# A nanobody against an acyl carrier protein

The target was an acyl carrier protein from Paracoccaceae, a member of the family that holds growing acyl chains during fatty acid synthesis.

Target sequence: MPEVEHTLRNLTAKILSVESDRISREASFAEGLGIDSLDSVELQMAYEEAFEIEITDSDAGRLVTFGQAVDHVRSLLAAQGPSSPEGEERTAA

Starting nanobody: QVQLQESGGGLVQAGGSLRLSCAASGSIVSRAVTTWYRQAPGKQREWVATMYIGGLTLYASSVEGRFTLSRDNAKNTVYLQMNSLKPEDTAVYYCNLLRGADAYWGQGTQVTVSS

Modelled complex:
Amino acid sequence: MPEVEHTLRNLTAKILSVESDRISREASFAEGLGIDSLDSVELQMAYEEAFEIEITDSDAGRLVTFGQAVDHVRSLLAAQGPSSPEGEERTAA
Amino acid sequence: QVQLQESGGGLVQAGGSLRLSCAASGSIVSRAVTTWYRQAPGKQREWVATMYIGGLTLYASSVEGRFTLSRDNAKNTVYLQMNSLKPEDTAVYYCNLLRGADAYWGQGTQVTVSS
């Protein structure tokens, strides 16, 4: 099931105040959904906070369509695997 | 390996409350996006609410202010507290747990709200 896509679509629809059925995989953020650079920063921050992932500025610049964003987020989540992301920041006392 | 079990459904009068549970085996739900969906007879499945990994919660407008998600990590369980229930909330409620890129579903729990 493409549940990453579904949850990301709902988040995107809420952040951008658009109907979720406008957010196809092929929808471009700039032209199709009409977001500007401030919206794109806000959306990137929302994705990072919601999924506890990091989207580098370089990668964010390559995410032209919603489908590309879905694929990137799915890839980042898969790279975390089953282990905890809050990991090893804690030092031995 | 992840087993997912919903519970807490039942028959309740309008204005009443229910708490649905979504319990996962062998995993910490704090590492998962948990989503509740519902489906009434003859209708498409409808998104209800999502708790994201970072703790952000989003609700469908039809339930916002009445339903609340919460998480109990010790019991590996996410709850949906449903208050001020209406007959239109009658549906089978499904829990979905997204861990990594994999999704897990329960079999659903029936909620029936009588007028």

The site lay mostly on helices: one stretch of the target ran from Glu3 to Lys14, another included Ala50 and Phe51, and a third held Leu77 and Ala78. The nanobody met it with all three complementarity-determining regions (CDRs) and part of its framework. Numbering is sequential along each chain and follows no antibody scheme.

All structures and binding outcomes described here were computed, not measured. Each trial modified the baseline, meaning the best design up to that point, and was compared with it.

## Trial 1: N96R

Asn96, in the binder's CDR3, only grazed the target's Glu3. The N96R variant showed greatly reduced predicted binding and was discarded. No reliable pose emerged. Although arginine could in principle pair with the glutamate, its long side chain may have lacked room here.

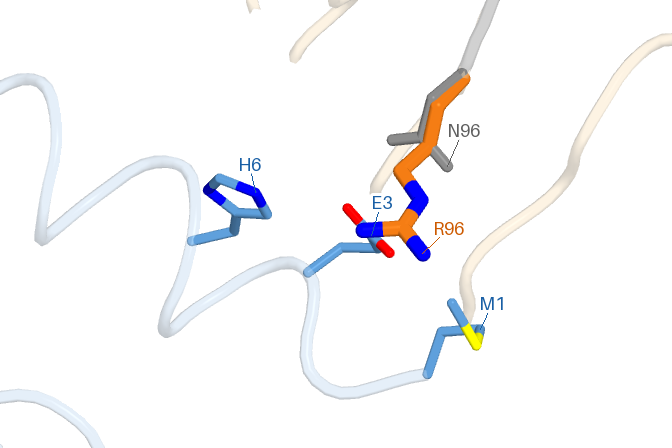
N96R laid onto the baseline pose, with the old side chain gray, the new one orange and target residues Met1, Glu3 and His6 blue. These views use one predicted model apiece and draw its polar contacts as dashes; a bond that most other predictions lack is treated as absent in the text.

## Trial 2: Y52V/L58T/N96Y

In CDR2, Tyr52 hydrogen-bonded to the backbone of the target's Thr7 and lay against Thr7, Leu11, Ala50 and Phe51. Binder Leu58 touched target Leu11 and Lys14, while Asn96 skimmed Glu3. The modelled complex bearing Y52V/L58T/N96Y was much looser than the baseline and could not be placed with confidence. Valine lacks tyrosine's reach and hydroxyl, but any of the replacements could have contributed.

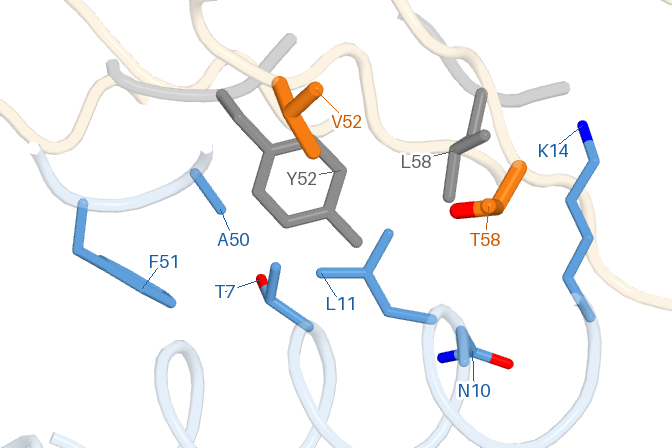
Y52V and L58T near target residues Thr7, Asn10, Leu11, Lys14, Ala50 and Phe51.

## Trial 3: L58R

Binder Leu58, resting on the target's Leu11 and Lys14, was next replaced alone. With L58R, binding dropped sharply according to the model, and no dependable arrangement was found. Arginine probably exchanged a compact nonpolar contact for an unwelcome positive charge beside Lys14.

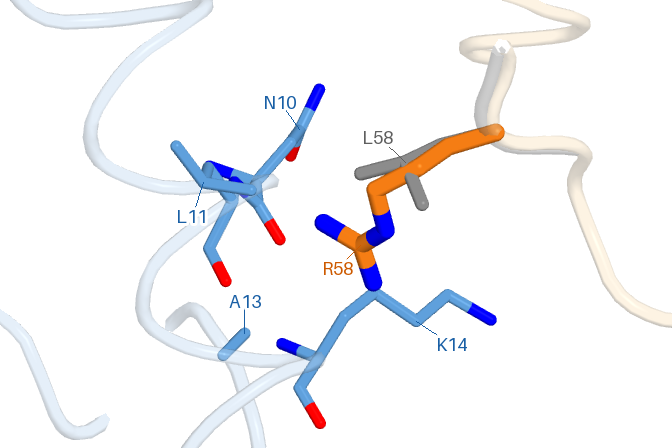
L58R laid onto the baseline pose near target residues Asn10, Leu11, Ala13 and Lys14.

## Trial 4: L58F/G100E

This trial changed the same leucine together with CDR3's Gly100, which brushed the target's Leu77. The predicted outcome for L58F/G100E was a large loss of affinity, with the pose left uncertain. An aromatic ring may have been too bulky at position 58, or glutamate may have disturbed a loop that relied on glycine's flexibility.

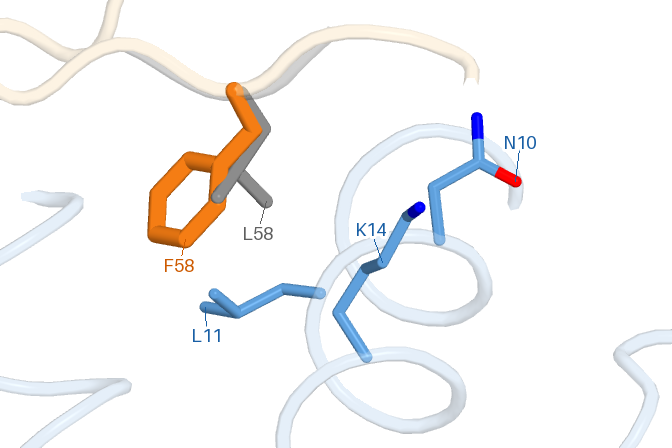
L58F laid onto the baseline pose near target residues Asn10, Leu11 and Lys14.

## Trial 5: Y52H/G100A

Binder Tyr52 bridged the target's Thr7 and Leu11 on one helix and Ala50 and Phe51 on another; Gly100 just reached Leu77. Y52H/G100A pushed predicted binding steeply downward, leaving no trustworthy pose and the starting design still the baseline. Histidine is shorter and more polar than tyrosine and may have failed to span the gap, though the alanine could also have mattered.

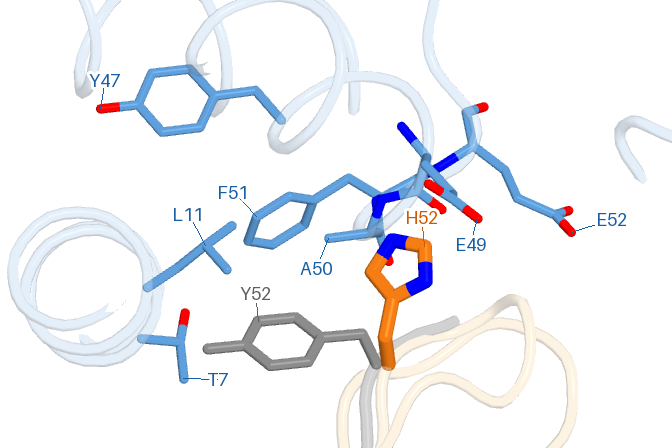
Y52H laid onto the baseline pose near target residues including Thr7, Leu11, Ala50 and Phe51.

## Trial 6: R31F

Arg31, in CDR1, formed a salt bridge with Glu86 near the target's C terminus. R31F was expected to leave affinity about the same, and it was not adopted. The phenylalanine made no lasting contact with the target. The salt bridge therefore seemed to contribute little, as is common for exposed ion pairs on flexible segments.

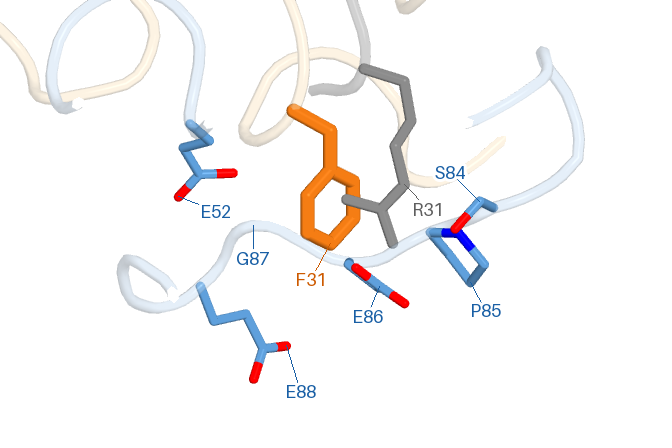
R31F near target residues Glu52 and Ser84 through Glu88.

## Trial 7: V33I/G54N

Val33 in CDR1 sat against the target's Thr7 and Phe51, and Gly54 in CDR2 lightly touched Glu49, Ala50 and Glu52. The V33I/G54N variant showed improved predicted binding and became the baseline. Ile33 kept valine's partners, while Asn54 settled against Glu49. The extra methylene may have filled space beside Phe51, and asparagine offered a side chain where there had been none; their shares could not be separated.

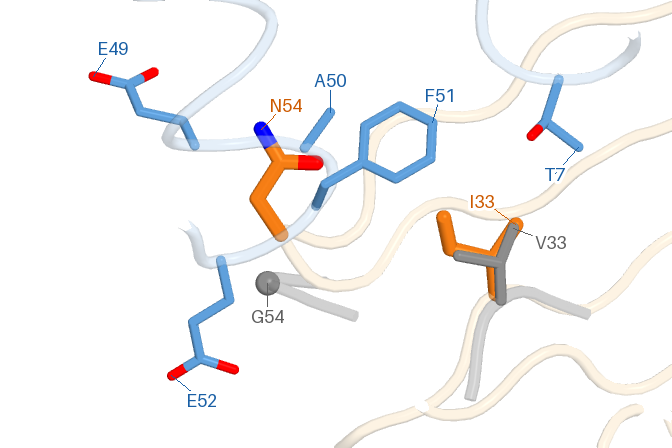
V33I and G54N near target residues Thr7, Glu49, Ala50, Phe51 and Glu52.

## Trial 8: A101I

Ala101 in CDR3 touched the target's Ala78. The modelled complex bearing A101I was tighter than the baseline, and the replacement was kept. Isoleucine reached Leu77 as well as Ala78, so the gain most likely came from covering more of this nonpolar patch.

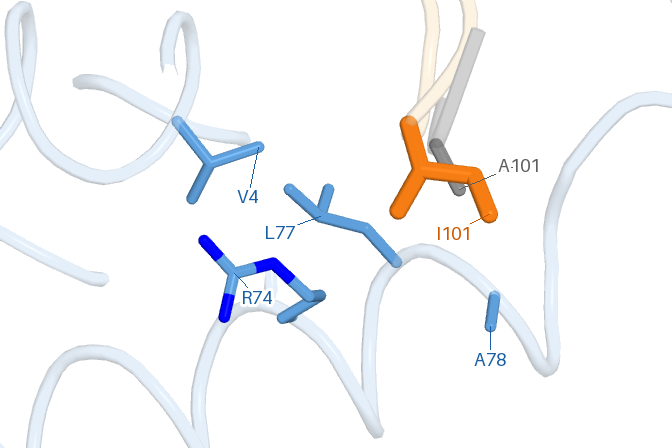
A101I near target residues Val4, Arg74, Leu77 and Ala78.

## Trial 9: L58I/A103S

Binder Leu58 now lay against the target's Asn10 and Lys14, and Ala103 in CDR3 against Glu3. With L58I/A103S, binding rose according to the model, and both replacements were carried forward.

Ile58 retained the same partners, and Ser103 added a hydrogen bond to Glu3. Binder Trp105 also came against Glu3, while framework residues Tyr37 and Trp47 lost their contacts with target His6, including a hydrogen bond from Tyr37. The serine's new bond was a plausible contributor, but so were the branching of isoleucine and this wider shift.

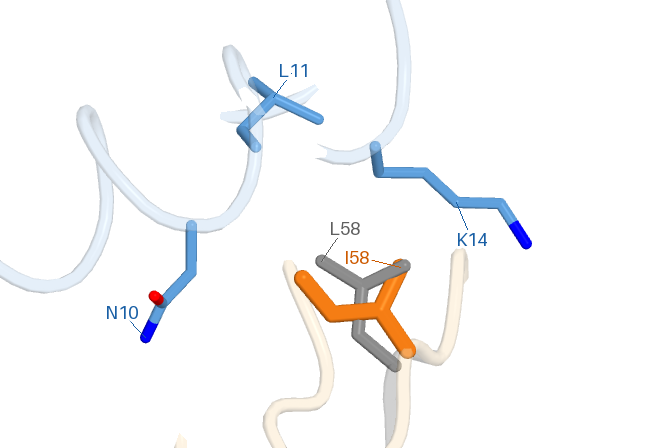
L58I near target residues Asn10, Leu11 and Lys14.

## Trial 10: Y52N/N54D

By this stage, binder Tyr52 hydrogen-bonded to the target backbone at both Thr7 and Leu11 while still contacting Ala50 and Phe51. Asn54 leaned on target Glu49. The predicted outcome for Y52N/N54D was a severe loss of affinity, without a credible pose. Asparagine probably left the tyrosine's space underfilled, and aspartate may have been repelled by Glu49.

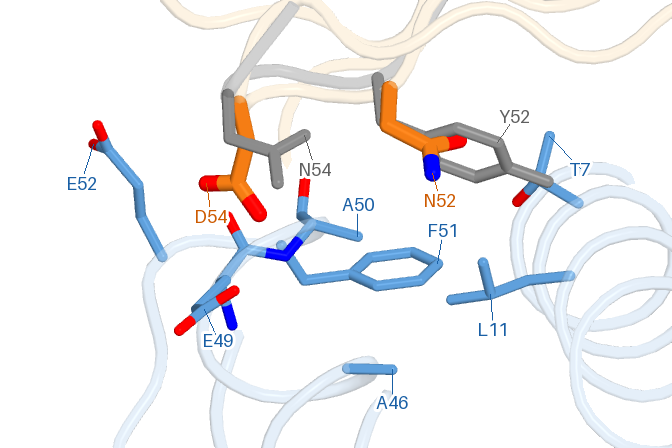
Y52N and N54D laid onto the baseline pose near target residues including Thr7, Leu11, Glu49, Ala50 and Phe51.

## Trial 11: Y52Q/I101V

Tyr52, with its backbone bonds and contacts across the helices, was replaced along with Ile101, which covered the target's Leu77 and Ala78. Y52Q/I101V drove predicted binding far downward, and the binder had no well-defined position. Glutamine can form hydrogen bonds but has no aromatic face. Its effect was not isolated, yet it seemed the likelier cause, since even alanine had been tolerated at position 101.

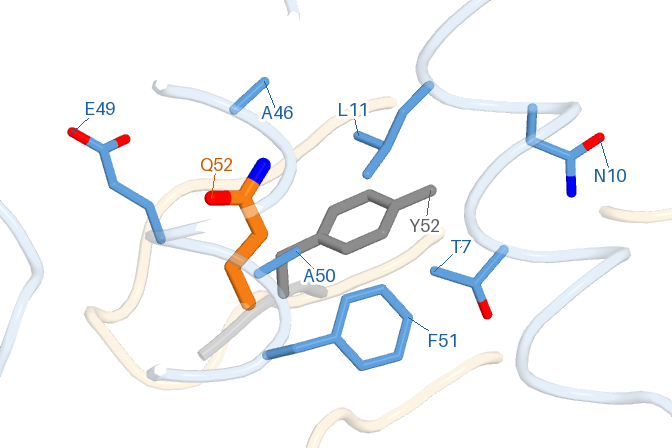
Y52Q near target residues including Thr7, Leu11, Ala50 and Phe51.

## Trial 12: S27G/I53L/R99L

Ser27 in CDR1 had no persistent target contact, and Arg99 in CDR3 grazed target Ser83. Ile53 in CDR2 made a backbone-to-backbone hydrogen bond with target Ala50 and rested on Phe51 and Glu52. S27G/I53L/R99L was expected to raise affinity, and the variant became the baseline.

Gly27 stayed clear of the target, Leu53 preserved isoleucine's interactions, and Leu99 brushed target Pro82. Elsewhere, Ile101 gained contact with target Arg74, while Ser103 lost its hydrogen bond to Glu3. These small changes did not clearly explain the improvement.

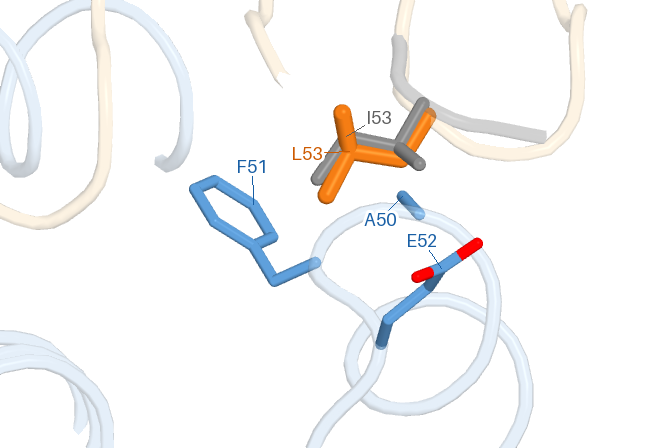
I53L near target residues Ala50, Phe51 and Glu52.

## Trial 13: N54K/I101L

Binder Asn54 contacted the target's Glu49, and Ile101 contacted Arg74, Leu77 and Ala78. The N54K/I101L variant showed reduced predicted binding and was set aside.

Lys54 touched Glu49 and Glu52 without forming a salt bridge, and Leu101 kept isoleucine's partners. Binder Leu53 gained packing against Ala50 and Ser103 recovered its bond to Glu3, but Tyr52 lost contact with Phe51. That slip of the tyrosine may have outweighed the gains.

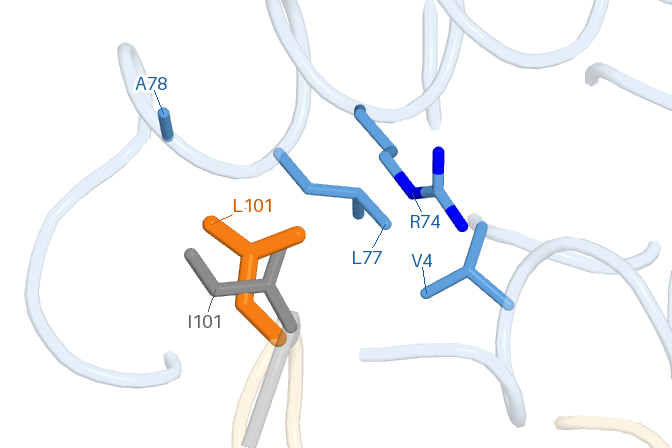
I101L near target residues Val4, Arg74, Leu77 and Ala78.

## Trial 14: Y52H/L98Y/I101N

These replacements removed Tyr52 from between the target's helices, Leu98 in CDR3 from Glu3 and Val4, and Ile101 from Arg74, Leu77 and Ala78. The modelled complex bearing Y52H/L98Y/I101N was far looser than the baseline, with no convincing pose. Each brought a more polar side chain to a packing position, so several contacts may have suffered at once.

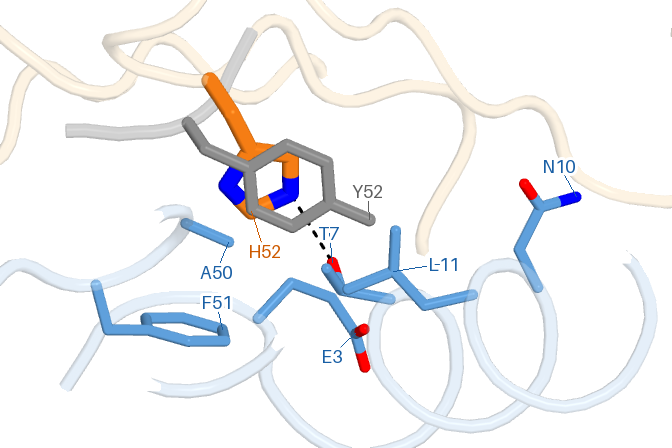
Y52H near target residues Glu3, Thr7, Asn10, Leu11, Ala50 and Phe51.

## Trial 15: I33V/L53F/N54G

Binder Ile33 touched the target's Thr7 and Phe51, Leu53 bonded to Ala50's backbone and covered Phe51 and Glu52, and Asn54 met Glu49. With I33V/L53F/N54G, binding fell steeply according to the model.

Val33 and Phe53 retained their predecessors' partners, whereas Gly54 merely skimmed Glu49 and Ala50. Undoing the favorable V33I/G54N pair probably accounted for some of the loss. Phenylalanine may also have fitted poorly, although its contacts did not show this.

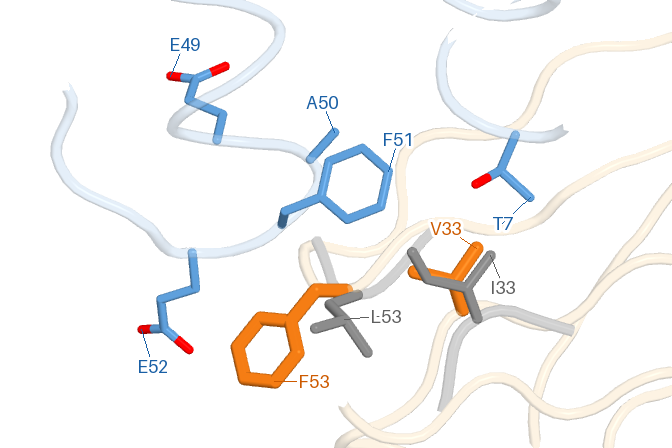
L53F and I33V near target residues Thr7, Glu49, Ala50, Phe51 and Glu52.

## Trial 16: L53S

Binder Leu53, bonded to the target's Ala50 and lying over Phe51 and Glu52, was now replaced alone. The predicted outcome for L53S was a large loss of affinity. Serine still hydrogen-bonded to Ala50's backbone and touched Glu52, but no longer reached Phe51. Nonpolar cover for that ring thus appeared essential, and a hydrogen bond could not stand in for it.

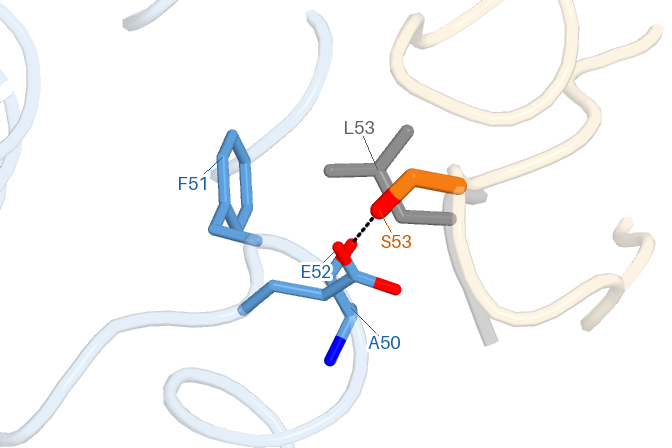
L53S near target residues Ala50, Phe51 and Glu52.

## Trial 17: L53I/I101A/S103D

Binder Leu53 engaged the target's Ala50, Phe51 and Glu52; Ile101 lay on Arg74, Leu77 and Ala78; and Ser103 touched Glu3. L53I/I101A/S103D left predicted binding essentially where it was, and the baseline stood.

Ile53 matched leucine's contacts, Ala101 kept Leu77 and Ala78 but lost Arg74, and Asp103 placed a negative charge near Glu3. The contacts did not explain why the smaller side chain and like charges were tolerated; effects may have offset one another.

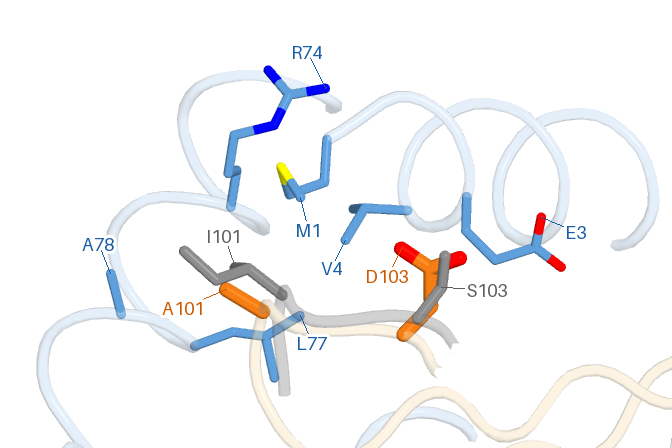
I101A and S103D near target residues Met1, Glu3, Val4, Arg74, Leu77 and Ala78.

## The final design

The best design came from trial 12 and carried S27G/V33I/I53L/G54N/L58I/R99L/A101I/A103S. It was predicted to bind far better than the starting nanobody, with a confidently modelled interface.

Final sequence: QVQLQESGGGLVQAGGSLRLSCAASGGIVSRAITTWYRQAPGKQREWVATMYLNGLTIYASSVEGRFTLSRDNAKNTVYLQMNSLKPEDTAVYYCNLLLGIDSYWGQGTQVTVSS

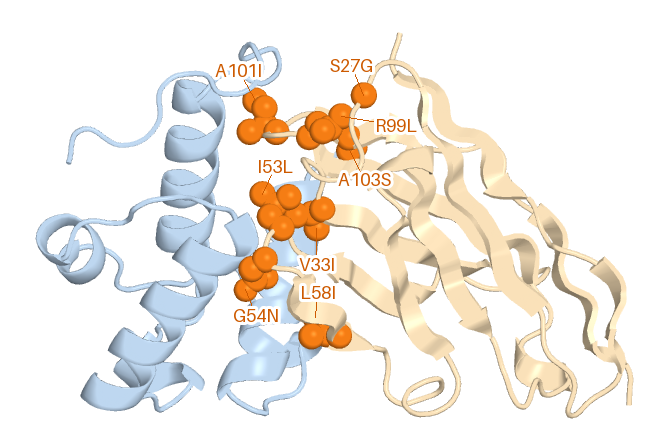
The final complex, with the target pale blue, the binder pale orange and side chains that differ from the start shown as orange spheres.

## What this target wants from a binder

The predictions favored close nonpolar packing around the target's Thr7, Leu11, Ala50 and Phe51, secured by hydrogen bonds to its backbone. Binder Tyr52 supplied both. Every variant lacking it lost a reliable pose, although each carried other replacements too. Position 53 favored leucine or isoleucine over Phe51, with its backbone bonded to Ala50. Ile33 beside Phe51 and Asn54 against Glu49 were favored as a pair.

Around this center, the predictions favored leucine or isoleucine at binder position 58, beside target Asn10 and Lys14, and isoleucine at 101, over Leu77 and Ala78. Binder Trp47 on Asn10, Leu98 on Glu3 and Val4, and Asn96 and Ser103 on Glu3 completed the interface. Position 103 appeared fairly permissive, and the salt bridge from position 31 dispensable.

The clearest replacements to avoid were arginine at 58 or 96 and serine at 53, each strongly disfavored on its own. Aromatic residues at those positions were suspect, but were tried only in combination. Neither arginine near Glu3 nor lysine near Glu49 appeared in an improved design, so the predictions favored fitting this surface's shape over simply matching its charges.